The target is a recombinase family protein from Enterococcus.

Target sequence: MKYGYVRVSTRSQFEKETYLKQIEILKAEGVLEDNIFIENVSGKNTKDRPVFNNLIEILKENDTLIVTKLDRLARNTADALKIAELLTSKNITLNILNMGILDNKPSGKLMFTMFSAFAEFERNLIAERMLEGREYKRQNDLD

Starting binder, a nanobody numbered sequentially along its chain: QVQLQESGGGLVQPGGSLRLSCAASGTYVDLFNMGWYRQAPGKERELVASIILFDITKYAESVEGRFTISRDNVKNTLYLQMNSLKPEDTAMYYCRDRNFGSWGQGTQVTVSS

Computed backbone of the complex, before any changes:
Amino acid sequence: MKYGYVRVSTRSQFEKETYLKQIEILKAEGVLEDNIFIENVSGKNTKDRPVFNNLIEILKENDTLIVTKLDRLARNTADALKIAELLTSKNITLNILNMGILDNKPSGKLMFTMFSAFAEFERNLIAERMLEGREYKRQNDLD
Amino acid sequence: QVQLQESGGGLVQPGGSLRLSCAASGTYVDLFNMGWYRQAPGKERELVASIILFDITKYAESVEGRFTISRDNVKNTLYLQMNSLKPEDTAMYYCRDRNFGSWGQGTQVTVSS
Repeated sequence: MKYGYVRVSTRSQFEKETYLKQIEILKAEGVLEDNIFIENVSGKNTKDRPVFNNLIEILKENDTLIVTKLDRLARNTADALKIAELLTSKNITLNILNMGILDNKPSGKLMFTMFSAFAEFERNLIAERMLEGREYKRQNDLD
Repeated sequence: QVQLQESGGGLVQPGGSLRLSCAASGTYVDLFNMGWYRQAPGKERELVASIILFDITKYAESVEGRFTISRDNVKNTLYLQMNSLKPEDTAMYYCRDRNFGSWGQGTQVTVSS
């Protein structure tokens, strides 16, 4: 069964438009409206991600979790990779529409290799910025 | 855990109106992804109306223009205003928190002359 996860803030009109696009894209991928799970990062207890955690508990073998973009799933590639490893260990497919499918097939294992390289690149960029004395404002603004 | 309790059902004549209420309580009550569903005898449960973030609503074609979903986040209550009721609207009505899969016990709506 296909499930969708949407992560959004209620703080701005830009967030509303981004939210609406996520919903339409998920429906176009065949996600039933009842299977779209919505996390409001401006809401109560946002650190705990209670909607996401409940969704992870519901997912079963041969299900597919679909998100439109990496930053809807996790704050960085390393965290996304941890989620993908958990899901594939349960034979659950993760489809990040703008990047690719992570599963136990050879193409999914290639995506794992690519994500690992991206995660290392991200870490190296952060280390380079710290050595140059730059603030992490862009990292904080992406929360 | 989200707990839901519907009320406001009853017997009404065709063309009449009812307002259903769904009181929500529990640990993660936020009403951000809610739906009203109905089940007529011998039929599958169907979505009637939904309301999600930004007060975006959707209605089944059979009820559009006649039913209105709304919520009050202060009272943690979801509403369904049903106008111009028809015999086809006769069903048990349920509210659901779609993020947590919770269902209410249902409230019966009967439309008959």

All structures and binding outcomes here are computed, and none has been measured.

## Design 1

What happens when the binder takes R98G/F100N in CDR3?

Prediction: Computed binding goes down sharply. In the starting design, R98 forms salt bridges with target E33 and D34, while F100 rests against target P50, V51 and N54. The changes remove a positive charge and an aromatic ring, and no reliable pose emerges. Either loss could be responsible. The starting design is the current lead.

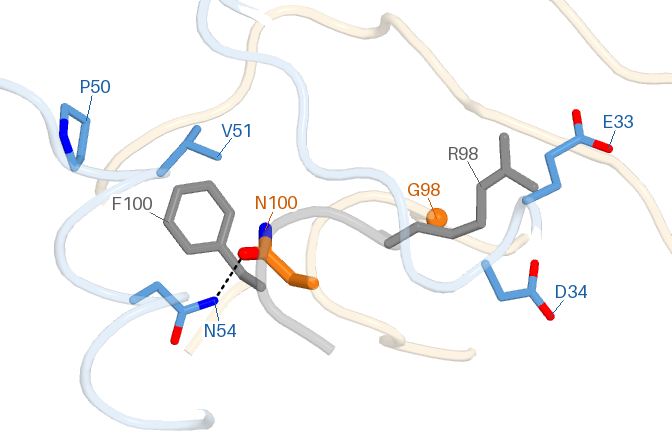
R98G/F100N beside target E33, D34, P50, V51 and N54, with old side chains gray, new ones orange and target residues blue. In every panel, a dashed line is a polar contact in that particular model; the discussion ignores those that don't recur across predictions.

## Design 2

How does the binder fare with K58Y in CDR2 alongside F100N?

Prediction: The pair is predicted to be very damaging. Binder K58 pairs with target E33 but also lies near the like charge of target K27. Tyrosine removes both effects, and asparagine again replaces the F100 ring. The binder has no dependable placement. Sharing F100N with design 1 makes that change a suspect, though it is never tested alone.

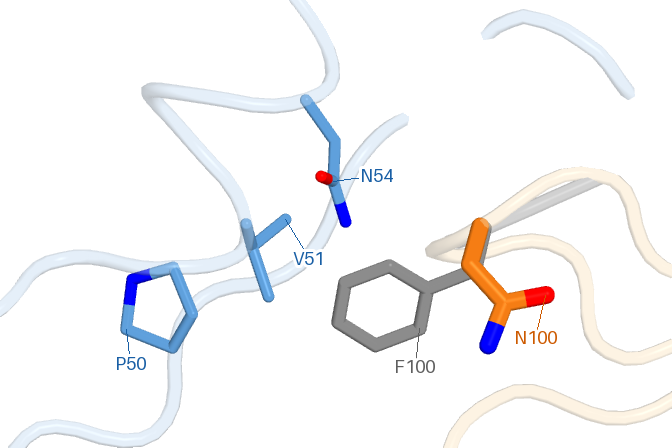
F100N with target P50, V51 and N54.

## Design 3

What does F32E/I52M, spanning CDR1 and CDR2, do?

Prediction: Computed binding goes up. Binder F32 only leans on target N40, whereas E32 keeps that contact and adds a hydrogen bond, plausibly a better match for an amide. M52 retains the isoleucine's contact with target I38 but loses Y19. Nearby, binder L53 and F54 leave target T10 and pick up V8 and R11, respectively. Credit cannot be divided between the changes, and both carry forward in what is now the current lead.

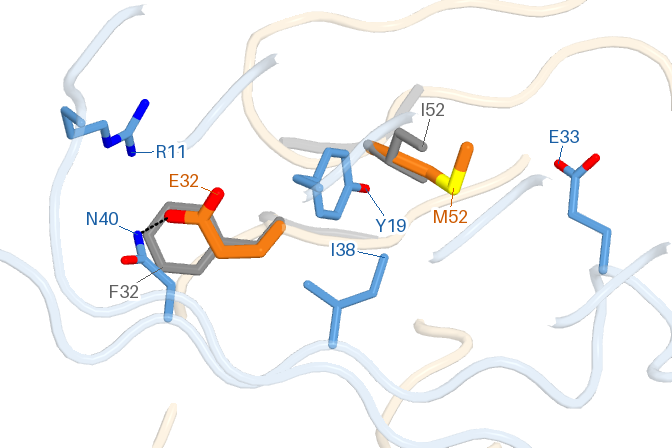
F32E/I52M among target R11, Y19, E33, I38 and N40.

## Design 4

How does D30N/E32I in CDR1 compare with the current lead?

Prediction: Predicted binding is much weaker. Binder D30 only grazes target K44 in the current lead, and E32 hydrogen-bonds to target N40. Both negative charges disappear, and isoleucine's side chain cannot make a hydrogen bond. These losses may matter, but without a trustworthy pose the cause stays uncertain.

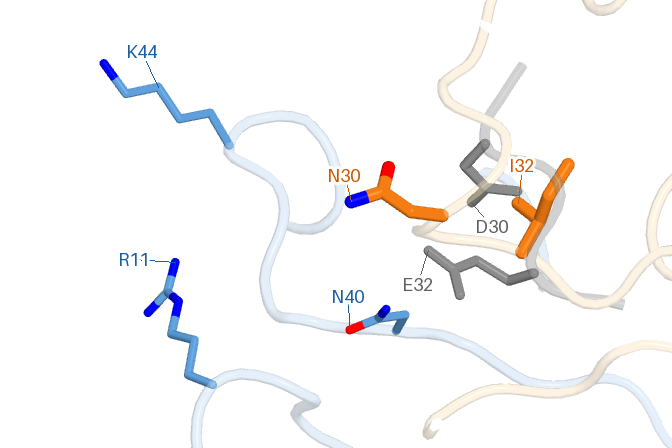
D30N/E32I near target R11, N40 and K44.

## Design 5

What follows from Y28F/L53G/N99S, one change in each CDR?

Prediction: Computed binding falls a long way. Binder F28 still touches target P50 and adds N45. G53 gains a backbone hydrogen bond to target Y19 but gives up leucine's packing against V8, Y19, I38 and N40. S99 keeps the hydrogen bond to the target's I38 backbone while losing the one to N54, which binder F100 takes over. Binder N33 and S50 also lose their hydrogen bonds. Emptying position 53 is a plausible cause, though the other changes may contribute.

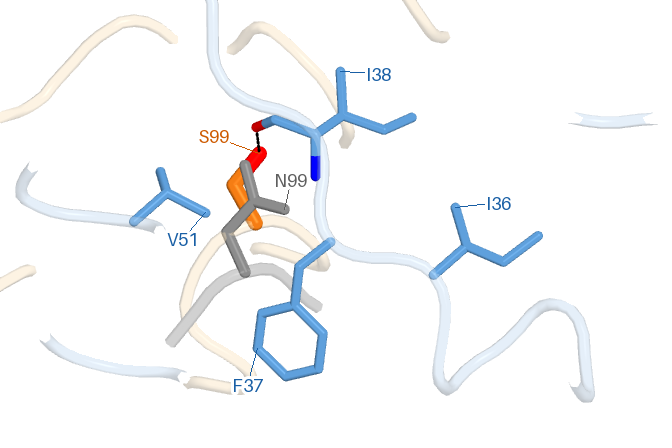
N99S with target I36, F37, I38 and V51.

## Design 6

Where does L53G/N99T/F100A leave the binder?

Prediction: Predicted binding is far weaker, and no convincing pose is found. Glycine and alanine strip away the side chains that cover the target around I38 and P50. Threonine replaces binder N99, which hydrogen-bonds to the I38 backbone and packs against V51. The loss of so much nonpolar surface probably contributes.

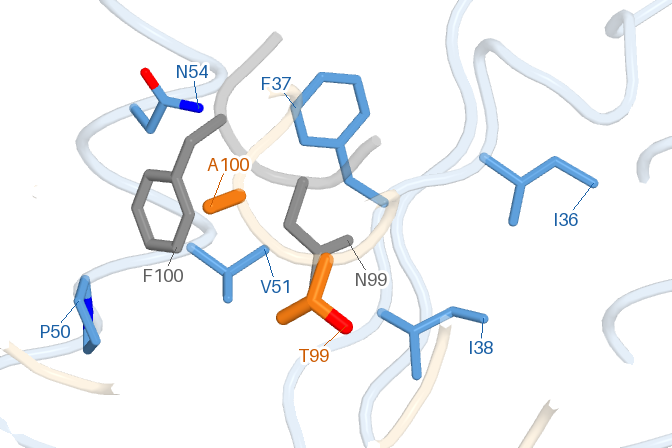
N99T/F100A beside target I36, F37, I38, P50, V51 and N54.

## Design 7

What is the effect of adding S50T in CDR2 and F100Y in CDR3?

Prediction: Computed binding goes down. Binder S50 hydrogen-bonds to target E33, but T50 hardly reaches it, although binder R98 gains a hydrogen bond to that residue's backbone. Y100 touches the same target residues as phenylalanine: P50, V51 and N54. The lost serine bond is the visible cost, but the tyrosine hydroxyl may also be unwelcome on this largely nonpolar patch.

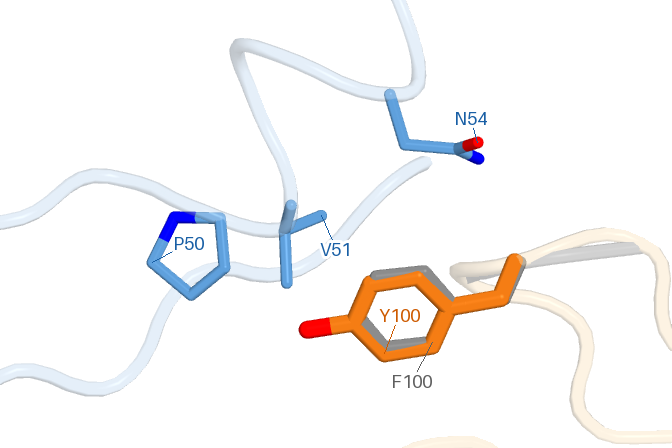
F100Y against target P50, V51 and N54.

## Design 8

What if F100Y is paired with Y28D in CDR1?

Prediction: This combination is predicted to be highly damaging. Binder Y28 and F100 both contact target P50. Aspartate replaces one ring with a charge, while the other ring gains a hydroxyl, and the complex has no reliable arrangement. Disturbing both neighbours of the proline may explain the drop, but their separate effects are unknown.

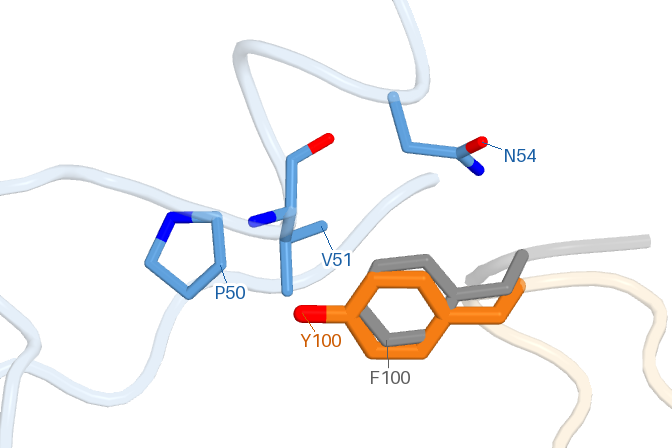
F100Y and target P50, V51 and N54.

## Design 9

How does the binder respond to N33T/L53D/R98S?

Prediction: Computed binding drops steeply, with no credible pose. In the current lead, binder N33 hydrogen-bonds to the target's I36 backbone, L53 sits on a mostly hydrophobic surface, and R98 pairs with target E33 and D34. Threonine may not reach the backbone, aspartate is costly to bury, and serine cannot form salt bridges. Any of these could account for the result.

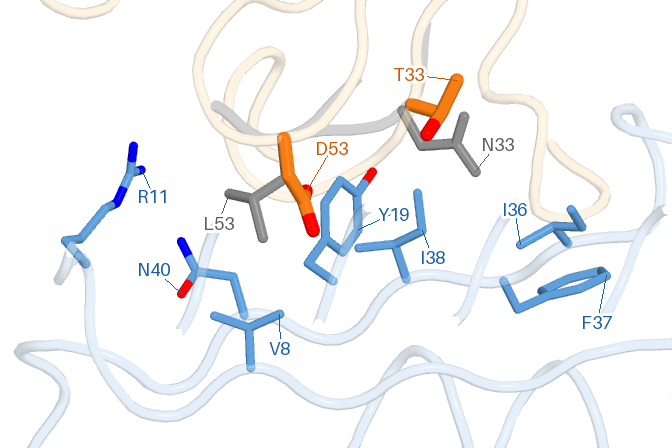
N33T/L53D laid onto the earlier design's pose, with target V8, R11, Y19, I36, F37, I38 and N40.

## Design 10

What comes of placing two threonines in CDR3 with R96T/F100T?

Prediction: Predicted binding is weaker. Binder R96 has a salt bridge to target D34 in the current lead, while T96 makes no lasting contact. T100 merely brushes target N54 and I58, leaving P50 and V51, and binder N99 loses its backbone hydrogen bond to N54. Threonine seems too small to stand in for the ring, though the lost charge may also count.

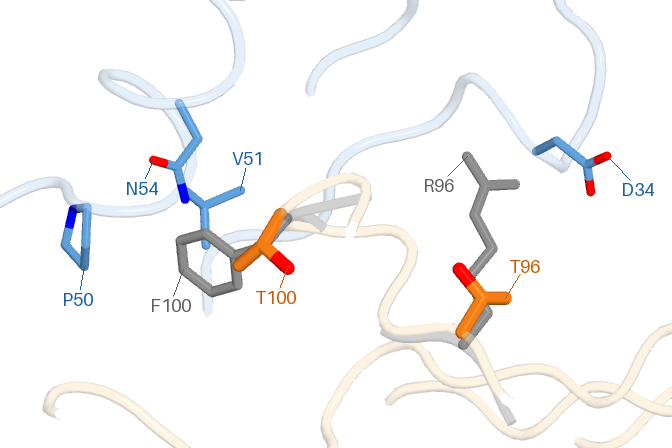
R96T/F100T near target D34, P50, V51 and N54.

## Design 11

How does CDR2 perform with M52T/I56V/K58N?

Prediction: The set is predicted to be advantageous. Binder T52 keeps methionine's contact with target I38 and adds a hydrogen bond to Y19. V56 touches target L20 as isoleucine does. N58 gives up the salt bridge to target E33 but ends the like-charge encounter with K27. Binder R96 also loses its salt bridge, so neither pairing appears essential. The new hydrogen bond and reduced repulsion may outweigh those losses. All three changes join the current lead.

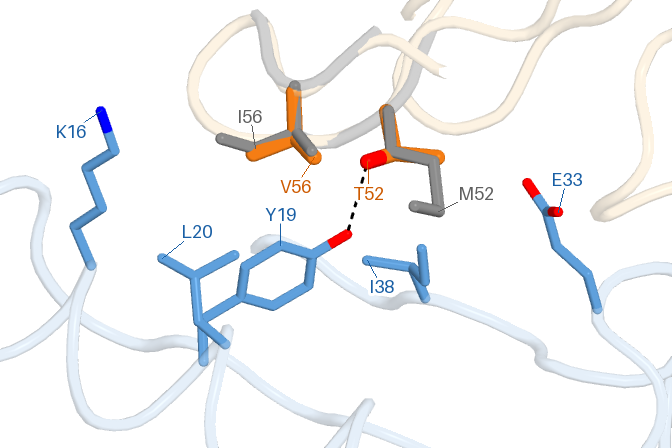
M52T/I56V with target K16, Y19, L20, E33 and I38.

## Design 12

What does D30Y/F100L do to the current lead?

Prediction: Computed binding goes down a great deal. Binder D30 now forms a salt bridge with target K44, which tyrosine cannot reproduce. Leucine keeps position 100 hydrophobic but lacks the flat ring that lies against target P50 and V51. No dependable pose results, so it is unclear whether charge or shape matters more.

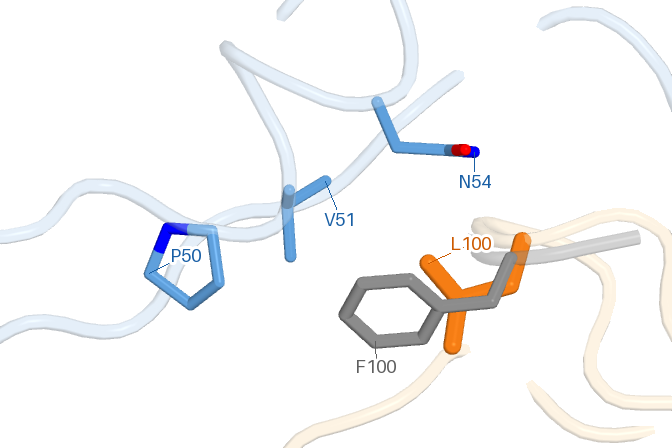
F100L laid onto the earlier design's pose, beside target P50, V51 and N54.

## Design 13

What is expected from Y28N/E32Y/L53Y in CDR1 and CDR2?

Prediction: Predicted binding is much weaker, and the binder's placement is uncertain. The changes remove the ring touching target P50, replace the glutamate bonded to target N40, and enlarge binder position 53. Since positions 32 and 53 both contact N40, two tyrosines could crowd that area.

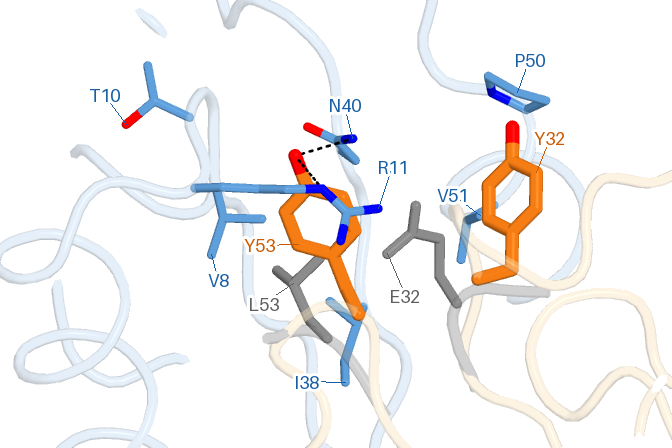
E32Y/L53Y among target V8, T10, R11, I38, N40, P50 and V51.

## Design 14

How does Y28T in CDR1 combine with F54Y in CDR2?

Prediction: The pair is predicted to be tolerated, leaving computed binding about level. Binder T28 loses the contact with target P50. Y54 retains phenylalanine's packing on target E15, K16 and Y19, trades V8 and R11 for T10, and hydrogen-bonds to the backbone of S9 and K16. A gain may offset a loss, or both changes may matter little. Neither is carried forward.

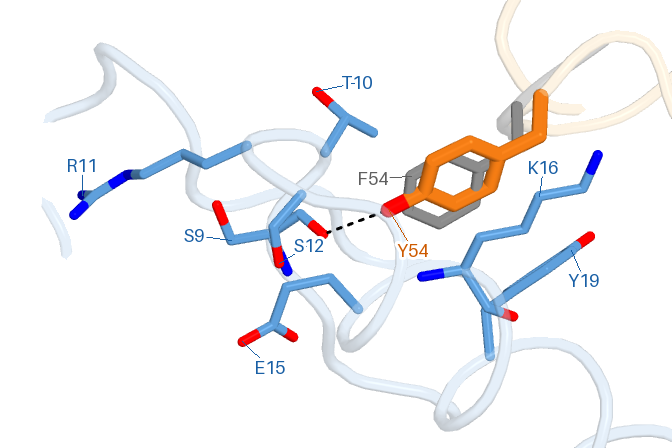
F54Y with target S9, T10, R11, S12, E15, K16 and Y19.

## Design 15

What happens with V29A in CDR1 and L53V in CDR2?

Prediction: Predicted binding is stronger, and both changes are kept. Binder position 29 has no steady target contact before or after. V53 lets go of target V8 but keeps Y19, I38 and N40, while binder V56 gains contact with Y19. A compact hydrophobic side chain may let the loop settle better, although the contacts do not clearly explain the gain and V29A could act indirectly.

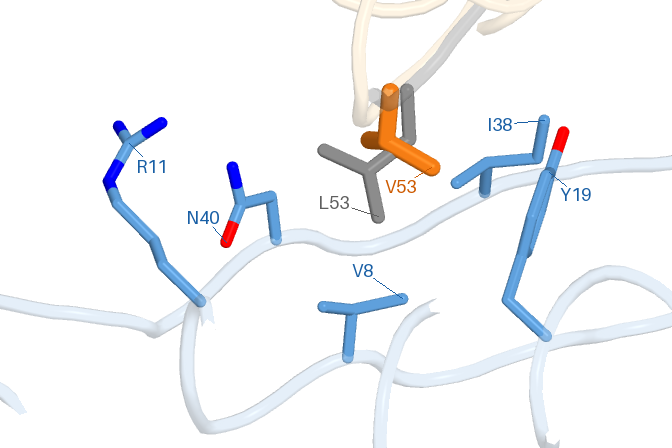
L53V beside target V8, R11, Y19, I38 and N40.

## What this target wants

Design 15 is the best overall, carrying V29A/F32E/I52T/L53V/I56V/K58N relative to the start. Its predicted binding is far stronger than the starting design's, and its interface is modelled with confidence.

Final sequence: QVQLQESGGGLVQPGGSLRLSCAASGTYADLENMGWYRQAPGKERELVASITVFDVTNYAESVEGRFTISRDNVKNTLYLQMNSLKPEDTAMYYCRDRNFGSWGQGTQVTVSS

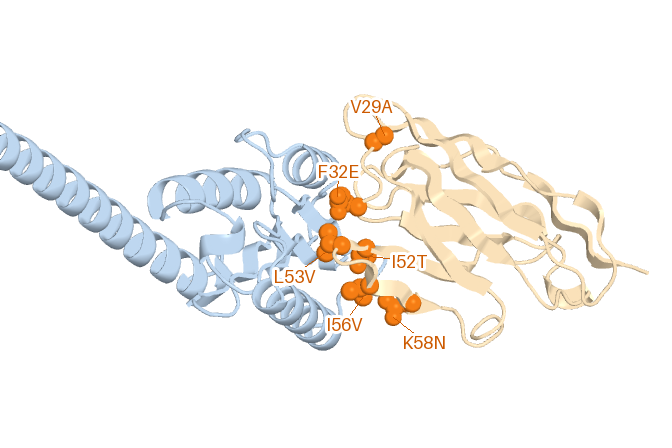
The whole final complex, with the target pale blue, the binder pale orange and side chains that differ from the start as orange spheres.

The predictions favor a compact CDR2 over target Y19, L20 and I38: a hydrogen-bonding threonine at binder position 52, valines at 53 and 56, and an aromatic ring at 54. In CDR3 they favor phenylalanine at 100, against target P50, V51 and N54. Every design that replaces it has weaker computed binding.

Around these patches, the favored binder offers matched polar partners. D30 pairs with target K44, and E32 hydrogen-bonds to target N40. Binder N33 and N99 bond to the backbone of the target strand at I36 and I38. Binder S50, R98 and framework Y37 engage the acidic target pair E33 and D34. A neutral asparagine at binder position 58 avoids repulsion from target K27.

The predictions argue against glycine, aspartate or tyrosine at binder position 53, replacing F100, and removing the charges at 30, 32 or 98. Because every design combines changes, these preferences are inferences from groups, and no single change has its effect established alone.